The starting design is an antibody Fv modelled against a PapB/FocB family regulator of fimbrial expression from Enterobacteriaceae. Its heavy chain lies against an acidic, largely helical stretch of the target, while its light chain meets a neighbouring patch rich in lysine. Every structure and every verdict on binding here is computed, and none has been measured.

Target sequence: MSSLLNGGKMFLHLRPGEVSDEMFYSLIDLSSIRSEKVVNALRDHFVESKRRVDVCSKYNVNPGYLSIKIKELQGINSKAINYYQHYNQKMGVTKIS

Starting design: VH: DVQLQESGPSLVKPSQTLSLTCSVTGDLVRKHAWSWIRKFPGNRLEYMGYVFSAKYLGYNPSLKSRISITRDTSKNQYYLDLNSVTTEDTATYYCANYSLKYWGQGTLVTVSA VL: DIVLTQSPATLSVTPGNSVSLSCRASQSVLSWLHWYQQKSHESPRLLIKAASTRMSGIPSRFSGSGSGTDFTLSINSVETEDFGMYFCQQDYSTNPTFGGGTKLEIK

Predicted starting complex, target first:
């Protein structure tokens, strides 16, 4: 996960090679992406740091379609981080005893 | 340090199911995808497949009718089941992570009557 | 499936000399070819990933080169600990495959 911060606002950007399998598949589960070949292409890109042109060739995925799905996962990641920040501010200090 | 260790029977009869366990220490099975590979007599290596979860897994097409790879995150283990074995399934079986960087020591399984 | 052909099958070398091991792919794998060493009674050890990237802890006498279909693992000044089997492996296709191996042995 990329945690680059700019101007005190967290702009999280998934960086290829810095995404664990658990994080990747959690994002896939939150998405509408279900095609096996597209999921595998995205995994190789985000988890294994393989280039978009290479994963499109390997899995026979349209490059434009892959770009759309990459943007979808980036958006989900940003929304999840934003939700967590709000959760932490409002709910994260409440101790469950 | 990630360590993987295969366990299971060293001898299996033809037509039975070969079942192996990979025990992982130094990392959590739930966090990554994990693979099985085998090495036949004569030094031929064959990728068998991987598992992340029941929903996210992949198998070598030559084995897909007979193979199942599963995990148990509470035991920090994952498993290989290979159905209907023949003597041609005699091999050393390895567990490894998805990228094949970390390997277990291997376990020899002999299939014979 | 992509077939990887390694040559020679056996390579006899006197320690101190340099060797090159060949791996040819039946179709282009770009740079998605990896090299492993396996000594007797050990598991495979990843030496080189993505054709030329030496893994941490691997001696600098090991180097990889090539792209597409023709790949080479070079070992400069072979040491006695280097003897064993060497395998190439591709993960360009959805079904990863291994080469048949080259046995490096003392001459």
């Amino acid at each position: 996960m990329s945690s680059l911060l700019n101007g005190g606002k967290m702009f999280l950007h998934l960086r290829p090679g810095e995404v664990s399998d658990e994080m990747f598949y959690s994002l896939i589960d939150l998405s509408s992406i279900r095609s096996e070949k597209v999921v595998n292409a995205l995994r190789d890109h985000f988890v294994e740091s393989k280039r978009r042109v290479d994963v499109c060739s390997k899995y026979n995925v349209n490059p434009g379609y892959l770009s759309i799905k990459i943007k979808e996962l980036q958006g989900i990641n940003s929304k999840a981080i934003n939700y967590y920040q709000h959760y932490n501010q409002k709910m994260g200090v409440t101790k469950i005893s | 340090d990630v360590q993987l260790q295969e366990s299971g029977p060293s001898l299996v009869k033809p037509s039975q199911t070969l079942s192996l366990t990979c025990s992982v220490t130094g990392d959590l099975v739930r966090k990554h995808a994990w693979s099985w590979i085998r090495k036949f007599p004569g030094n031929r290596l064959e990728y068998m497949g991987y598992v992340f979860s029941a929903k996210y897994l992949g198998y070598n097409p030559s084995l897909k009718s007979r193979i199942s790879i599963t995990r148990d995150t509470s035991k920090n283990q994952y498993y290989l089941d290979l159905n209907s074995v023949t003597t041609e399934d005699t091999a050393t079986y390895y567990c490894a992570n998805y990228s094949l960087k970390y390997w277990g020591q291997g376990t020899l399984v002999t299939v014979s009557a | 499936d992509i077939v990887l052909t390694q040559s020679p099958a056996t390579l006899s070398v006197t320690p101190g000399n340099s060797v090159s091991l060949s791996c040819r792919a039946s179709q282009s794998v770009l740079s998605w070819l990896h090299w492993y060493q396996q000594k007797s009674h050990e598991s495979p050890r990843l030496l080189i990933k993505a054709a030329s990237t030496r893994m941490s802890g691997i001696p600098s006498r090991f180097s990889g080169s090539g792209s597409g279909t023709d790949f080479t693992l070079s070992i400069n000044s072979v040491e006695t600990e280097d003897f064993g089997m060497y395998f190439c492996q591709q993960d360009y296709s959805t079904n990863p495959t291994f080469g048949g191996g080259t046995k490096l042995e003392i001459k």

Binder residues carry the prefix H: or L: for the heavy or light chain, and residues without a prefix belong to the target. Numbering runs sequentially along each chain and follows no antibody scheme.

In CDR-H1, H:Arg30 forms a salt bridge with Glu22, while the backbones of H:Lys31 and H:Ala33 hydrogen-bond to the target around Asp21. In CDR-H2, H:Phe52 and H:Tyr56 rest on Tyr25, and H:Lys55 pairs with Asp29. H:Tyr98 of CDR-H3 lies against Arg43 and Glu48. On the light chain, L:Trp32 covers Lys50, Asp54 and Lys58, and L:Asp91 forms a salt bridge with Lys50 and a backbone hydrogen bond to Lys58. Each mutant is made from, and compared with, the best design so far, called the current lead.

The first mutant combines H:Tyr50Phe in CDR-H2 with L:Ser93Asp in CDR-L3. The original tyrosine only grazes Tyr25, and the serine only grazes Lys58. The modelled interface deteriorates sharply, and the complex can no longer be placed with confidence. Removing a hydroxyl or adding a charge could disturb these loops, but the slight original contacts do not explain the loss, and neither replacement can be singled out.

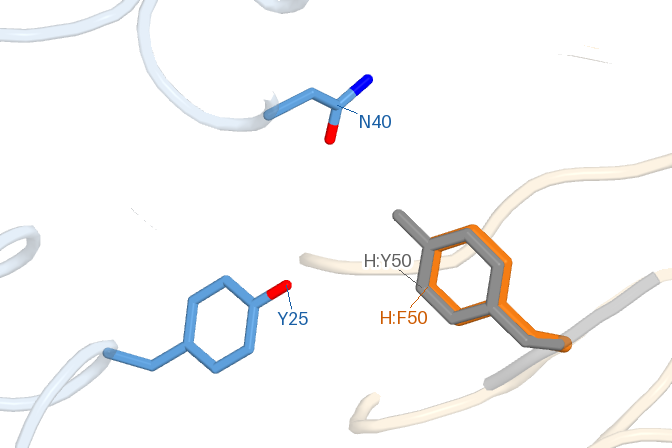
H:Tyr50Phe beside target Tyr25 and Asn40, with the old side chain in gray, the new one in orange and the target's residues in blue. These views use one predicted model apiece and draw its polar contacts as dashes; a bond that most other predictions lack is treated as absent in the text.

Next, H:Lys31Phe is paired with H:Lys101Ile. H:Lys31 hydrogen-bonds backbone to backbone with Asp21 and Glu22, whereas H:Lys101 in CDR-H3 has no lasting contact with the target. The pair is predicted to be damaging, and no reliable pose emerges. Trading lysines for hydrophobic residues may weaken attraction to the acidic surface or alter the loops, though either replacement could be responsible.

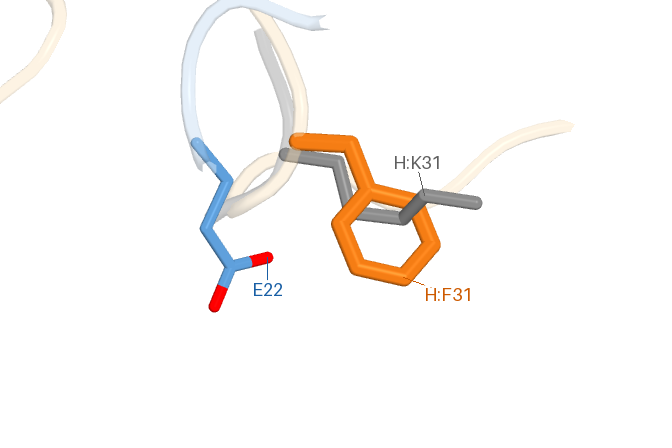
H:Lys31Phe shown with target Glu22.

H:Lys31Ala changes that CDR-H1 position alone, cutting the side chain to a methyl group at a residue that meets Asp21 and Glu22 through its backbone. This is predicted to be tolerated, with no clear gain, so the starting design remains the current lead. Alanine makes the same backbone hydrogen bonds, which suggests that the lysine's length and charge contribute little.

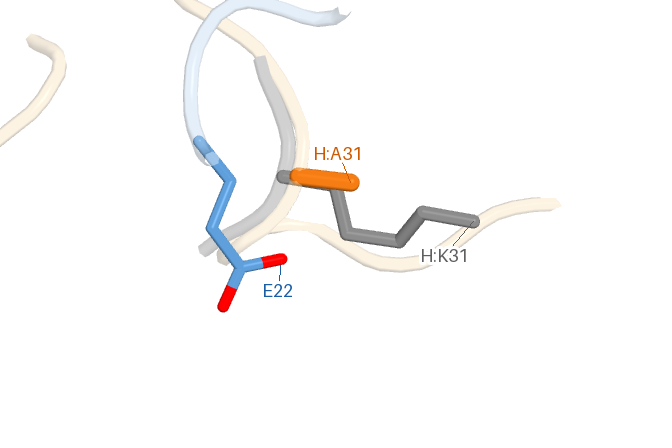
H:Lys31Ala shown with target Glu22.

In CDR-L3, L:Thr94Met puts a longer, flexible side chain where threonine just brushes Tyr59. The modelled interface is about as good as before, and the replacement is not kept. Methionine does reach far enough to lie against Asn40 and Tyr59. Perhaps the cost of ordering its side chain offsets that packing, since added contact need not make a better design.

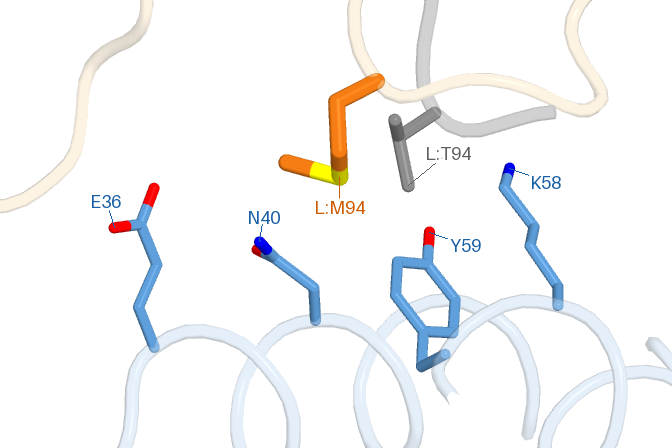
L:Thr94Met among target Glu36, Asn40, Lys58 and Tyr59.

H:Tyr56Trp enlarges the CDR-H2 ring that rests on Tyr25 and hydrogen-bonds to Asp29. The prediction is that this is severely damaging, leaving no dependable binding arrangement. Tryptophan is still aromatic and can donate a hydrogen bond, but its ring is wider and its donor sits elsewhere. It probably cannot satisfy Tyr25 and Asp29 together as tyrosine does.

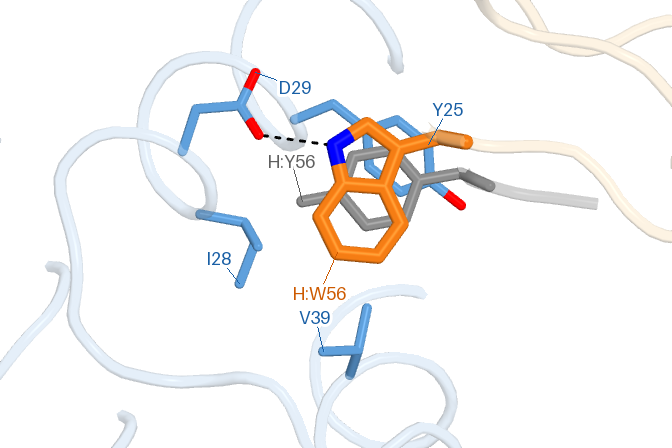
H:Tyr56Trp with target Tyr25, Ile28, Asp29 and Val39.

In the same loop, H:Phe52Pro replaces the ring that spans Asp21, Glu22 and Tyr25. Here the modelled interface deteriorates greatly, and the Fv finds no convincing placement. Proline offers much less packing surface and also restricts the backbone, so lost contact and a distorted loop are both plausible causes.

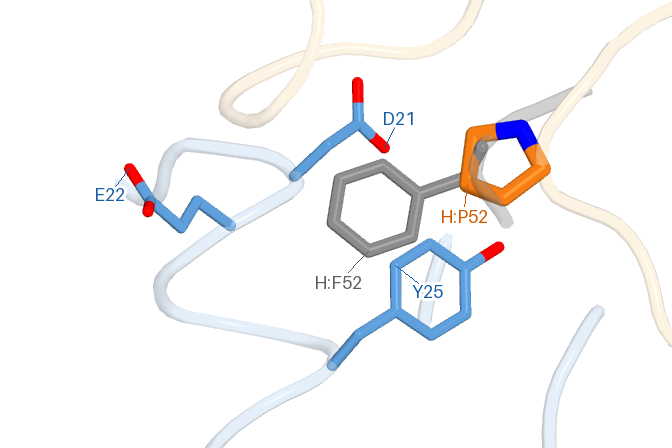
H:Phe52Pro laid onto the earlier design's pose, with target Asp21, Glu22 and Tyr25.

H:Lys31Arg keeps the positive charge at the residue whose backbone binds Asp21 and Glu22. It is predicted to be tolerated without offering an advantage, and the current lead stands. The backbone hydrogen bonds persist, and arginine gains no salt bridge. With lysine, alanine and arginine performing alike, the main chain appears to do the work here.

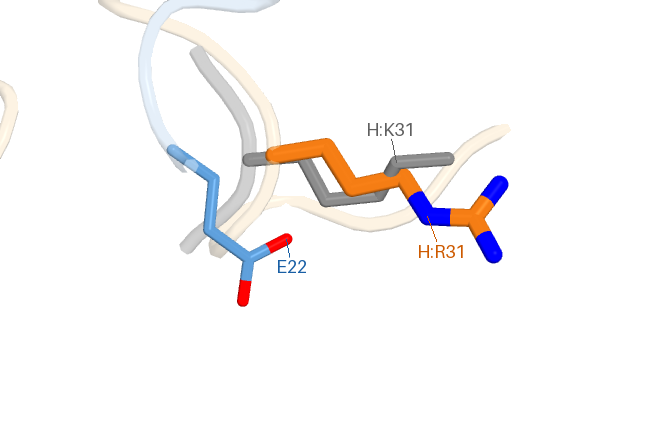
H:Lys31Arg shown with target Glu22.

Another mutant joins H:Lys31Arg to L:Trp32Phe in CDR-L1. The lysine supplies the backbone bonds just described, and the tryptophan lies across Lys50, Asp54 and Lys58. The modelled interface improves, and both replacements are carried forward in a new current lead. H:Arg31 keeps the backbone bonds and L:Phe32 touches the same residues as tryptophan did, while L:Asp91 loses its salt bridge with Lys50.

Because H:Lys31Arg alone makes no clear difference, the gain probably comes from phenylalanine, although it is seen only alongside the arginine. The smaller ring may settle more easily among the hydrocarbon stems of the target's lysines, but the contacts themselves do not show why it is favored.

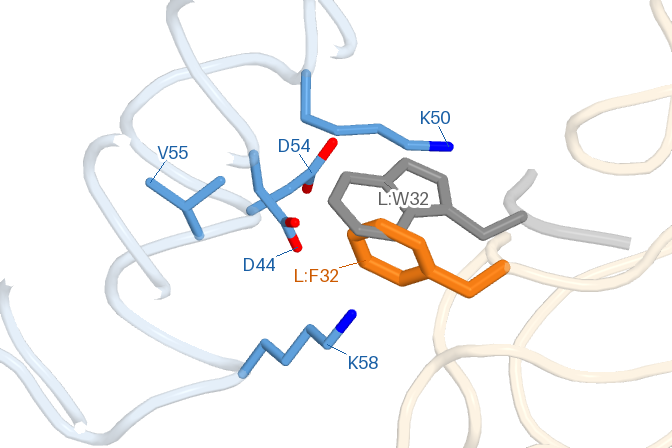
L:Trp32Phe among target Asp44, Lys50, Asp54, Val55 and Lys58.

H:Tyr56Ala removes both the ring that meets Tyr25 and the hydroxyl that can bond to Asp29. The replacement is predicted to be highly damaging, and the model gives no trustworthy pose. Since a larger aromatic and a small side chain both fare badly, this site seems to need tyrosine's particular combination of shape and hydrogen bonding.

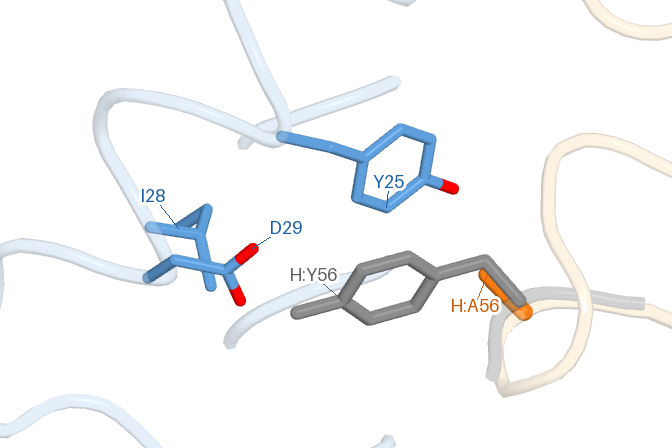
H:Tyr56Ala laid onto the earlier design's pose, with target Tyr25, Ile28 and Asp29.

In CDR-H1, H:Arg30Lys exchanges one basic residue for another where arginine lies along Glu22 and forms a salt bridge with it. The modelled interface is essentially unchanged, so arginine stays. Lysine reproduces both the packing and the salt bridge, suggesting that either long, positive side chain can serve this glutamate.

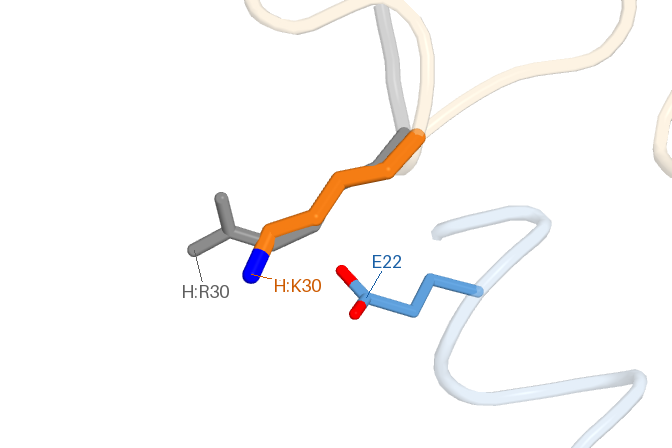
H:Arg30Lys shown with target Glu22.

H:Tyr98Arg introduces a positive charge in CDR-H3, at a tyrosine that in the current lead rests against Arg43. This is predicted to be advantageous, and the mutant becomes the current lead. The new arginine hydrogen-bonds to Tyr25 and still packs against Arg43, and H:Tyr56 now also packs against Asp29. Bringing like charges together would normally be costly, but arginines can stack their flat guanidinium groups, and the bond to Tyr25 may outweigh the repulsion.

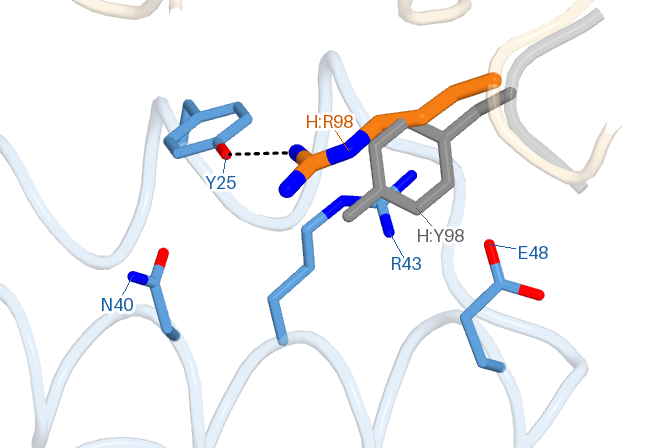
H:Tyr98Arg with target Tyr25, Asn40, Arg43 and Glu48.

At the adjacent position, H:Ser99Lys lengthens a residue that makes only glancing contact with Glu48. The modelled interface deteriorates, and serine is retained. Lysine lies against Glu48 but forms no salt bridge with it. It may therefore add bulk and charge next to H:Arg98 without a compensating interaction, a reminder that opposite charges need suitable geometry to pair.

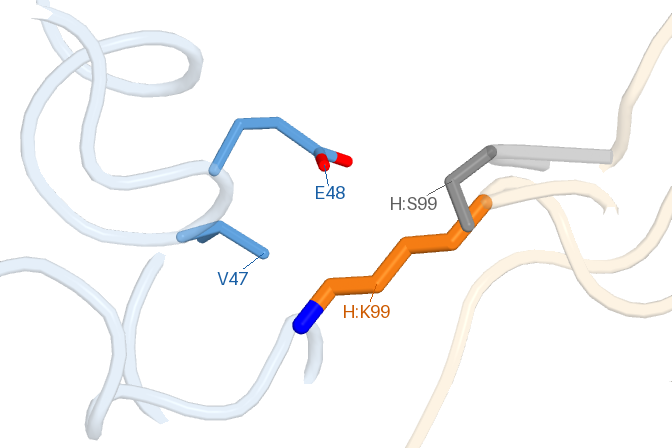
H:Ser99Lys beside target Val47 and Glu48.

L:Asp91Tyr places a neutral aromatic ring in CDR-L3, where aspartate makes a backbone hydrogen bond to Lys58. It is predicted to be very damaging. The tyrosine instead packs against Lys50 and makes a backbone hydrogen bond to it. Nearby, L:Leu30 gains contact with Asp54 and L:Tyr92 gains a backbone bond to Lys58, but L:Phe32 loses its packing on Lys58. The bulky ring seems to push the light chain into a poorer fit, and losing a negative charge near the target's lysines may add to the cost.

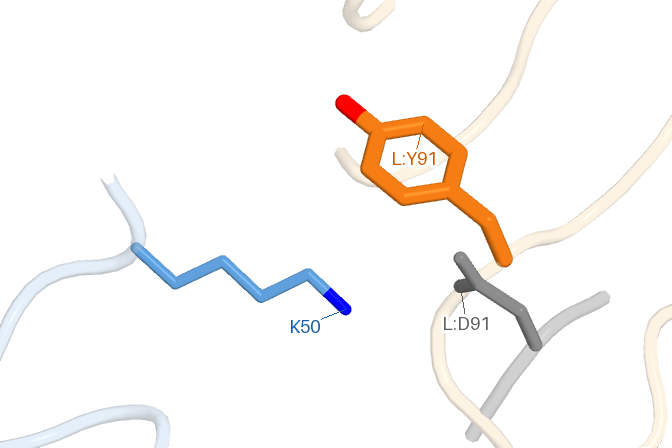
L:Asp91Tyr shown with target Lys50.

H:Phe52Asn substitutes a small polar amide for the ring lying over Asp21, Glu22 and Tyr25. The modelled interface deteriorates severely, with no well-defined pose. Asparagine lacks proline's backbone restriction yet also does badly, so the likeliest shared cause is loss of the broad aromatic surface.

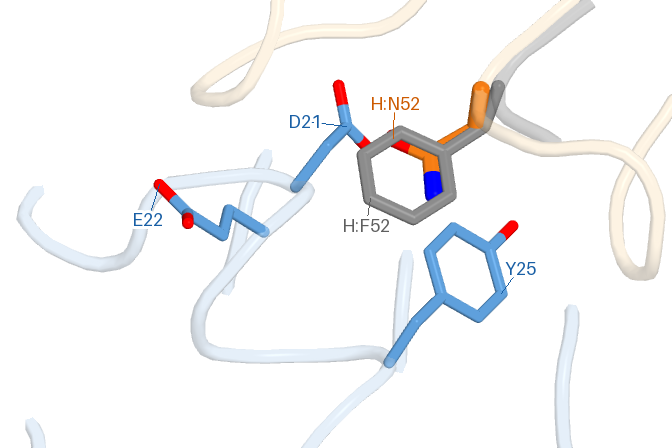
H:Phe52Asn with target Asp21, Glu22 and Tyr25.

H:Ala33Ser adds a hydroxyl to a CDR-H1 residue that hydrogen-bonds to Asp21 through its backbone. The change is predicted to be advantageous and is carried forward. Serine preserves the backbone bond and also bonds to Asp21 through its side chain. It probably helps by supplying a donor beside an acidic group while adding almost no bulk.

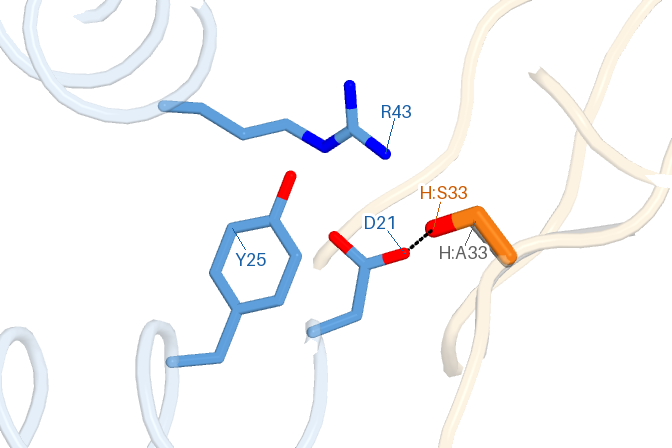
H:Ala33Ser with target Asp21, Tyr25 and Arg43.

This mutant is the best design overall, carrying H:Lys31Arg, H:Ala33Ser, H:Tyr98Arg and L:Trp32Phe. Its interface is modelled with confidence and is predicted to be far better than that of the starting design.

Final design: VH: DVQLQESGPSLVKPSQTLSLTCSVTGDLVRRHSWSWIRKFPGNRLEYMGYVFSAKYLGYNPSLKSRISITRDTSKNQYYLDLNSVTTEDTATYYCANRSLKYWGQGTLVTVSA VL: DIVLTQSPATLSVTPGNSVSLSCRASQSVLSFLHWYQQKSHESPRLLIKAASTRMSGIPSRFSGSGSGTDFTLSINSVETEDFGMYFCQQDYSTNPTFGGGTKLEIK

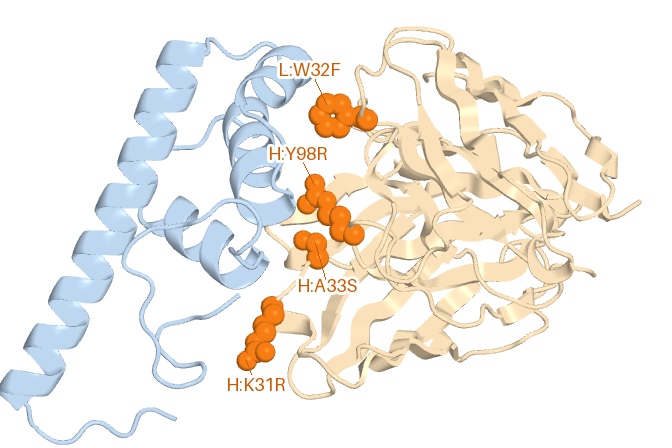
The whole final complex, with the target in pale blue, the binder in pale orange and the side chains that differ from the start as orange spheres.

The predictions favor a binder that grips Asp21, Glu22, Tyr25 and Asp29 with its heavy chain. The core is aromatic, with H:Phe52 spread over the target's helix and H:Tyr56 linking Tyr25 to Asp29. Around it, they favor a small hydrogen-bond donor at H:33 and arginine at H:98 to reach Tyr25. Arginine or lysine at H:30 pairs with Glu22, and H:Lys55 pairs with Asp29, though that residue is never varied. Position H:31 acts through its backbone and accepts lysine, alanine or arginine. On the light chain, the lysine patch is predicted to prefer phenylalanine to tryptophan at L:32, with aspartate retained at L:91.

The predictions argue against removing the ring at H:52, shrinking or enlarging H:Tyr56, and putting lysine at H:99 or tyrosine at L:91. They also disfavor H:Tyr50Phe with L:Ser93Asp, and H:Lys31Phe with H:Lys101Ile, although only as pairs. In these models, extra bulk and contact alone bring no gain, and the target responds best to a well-fitted ring or a well-placed hydrogen bond.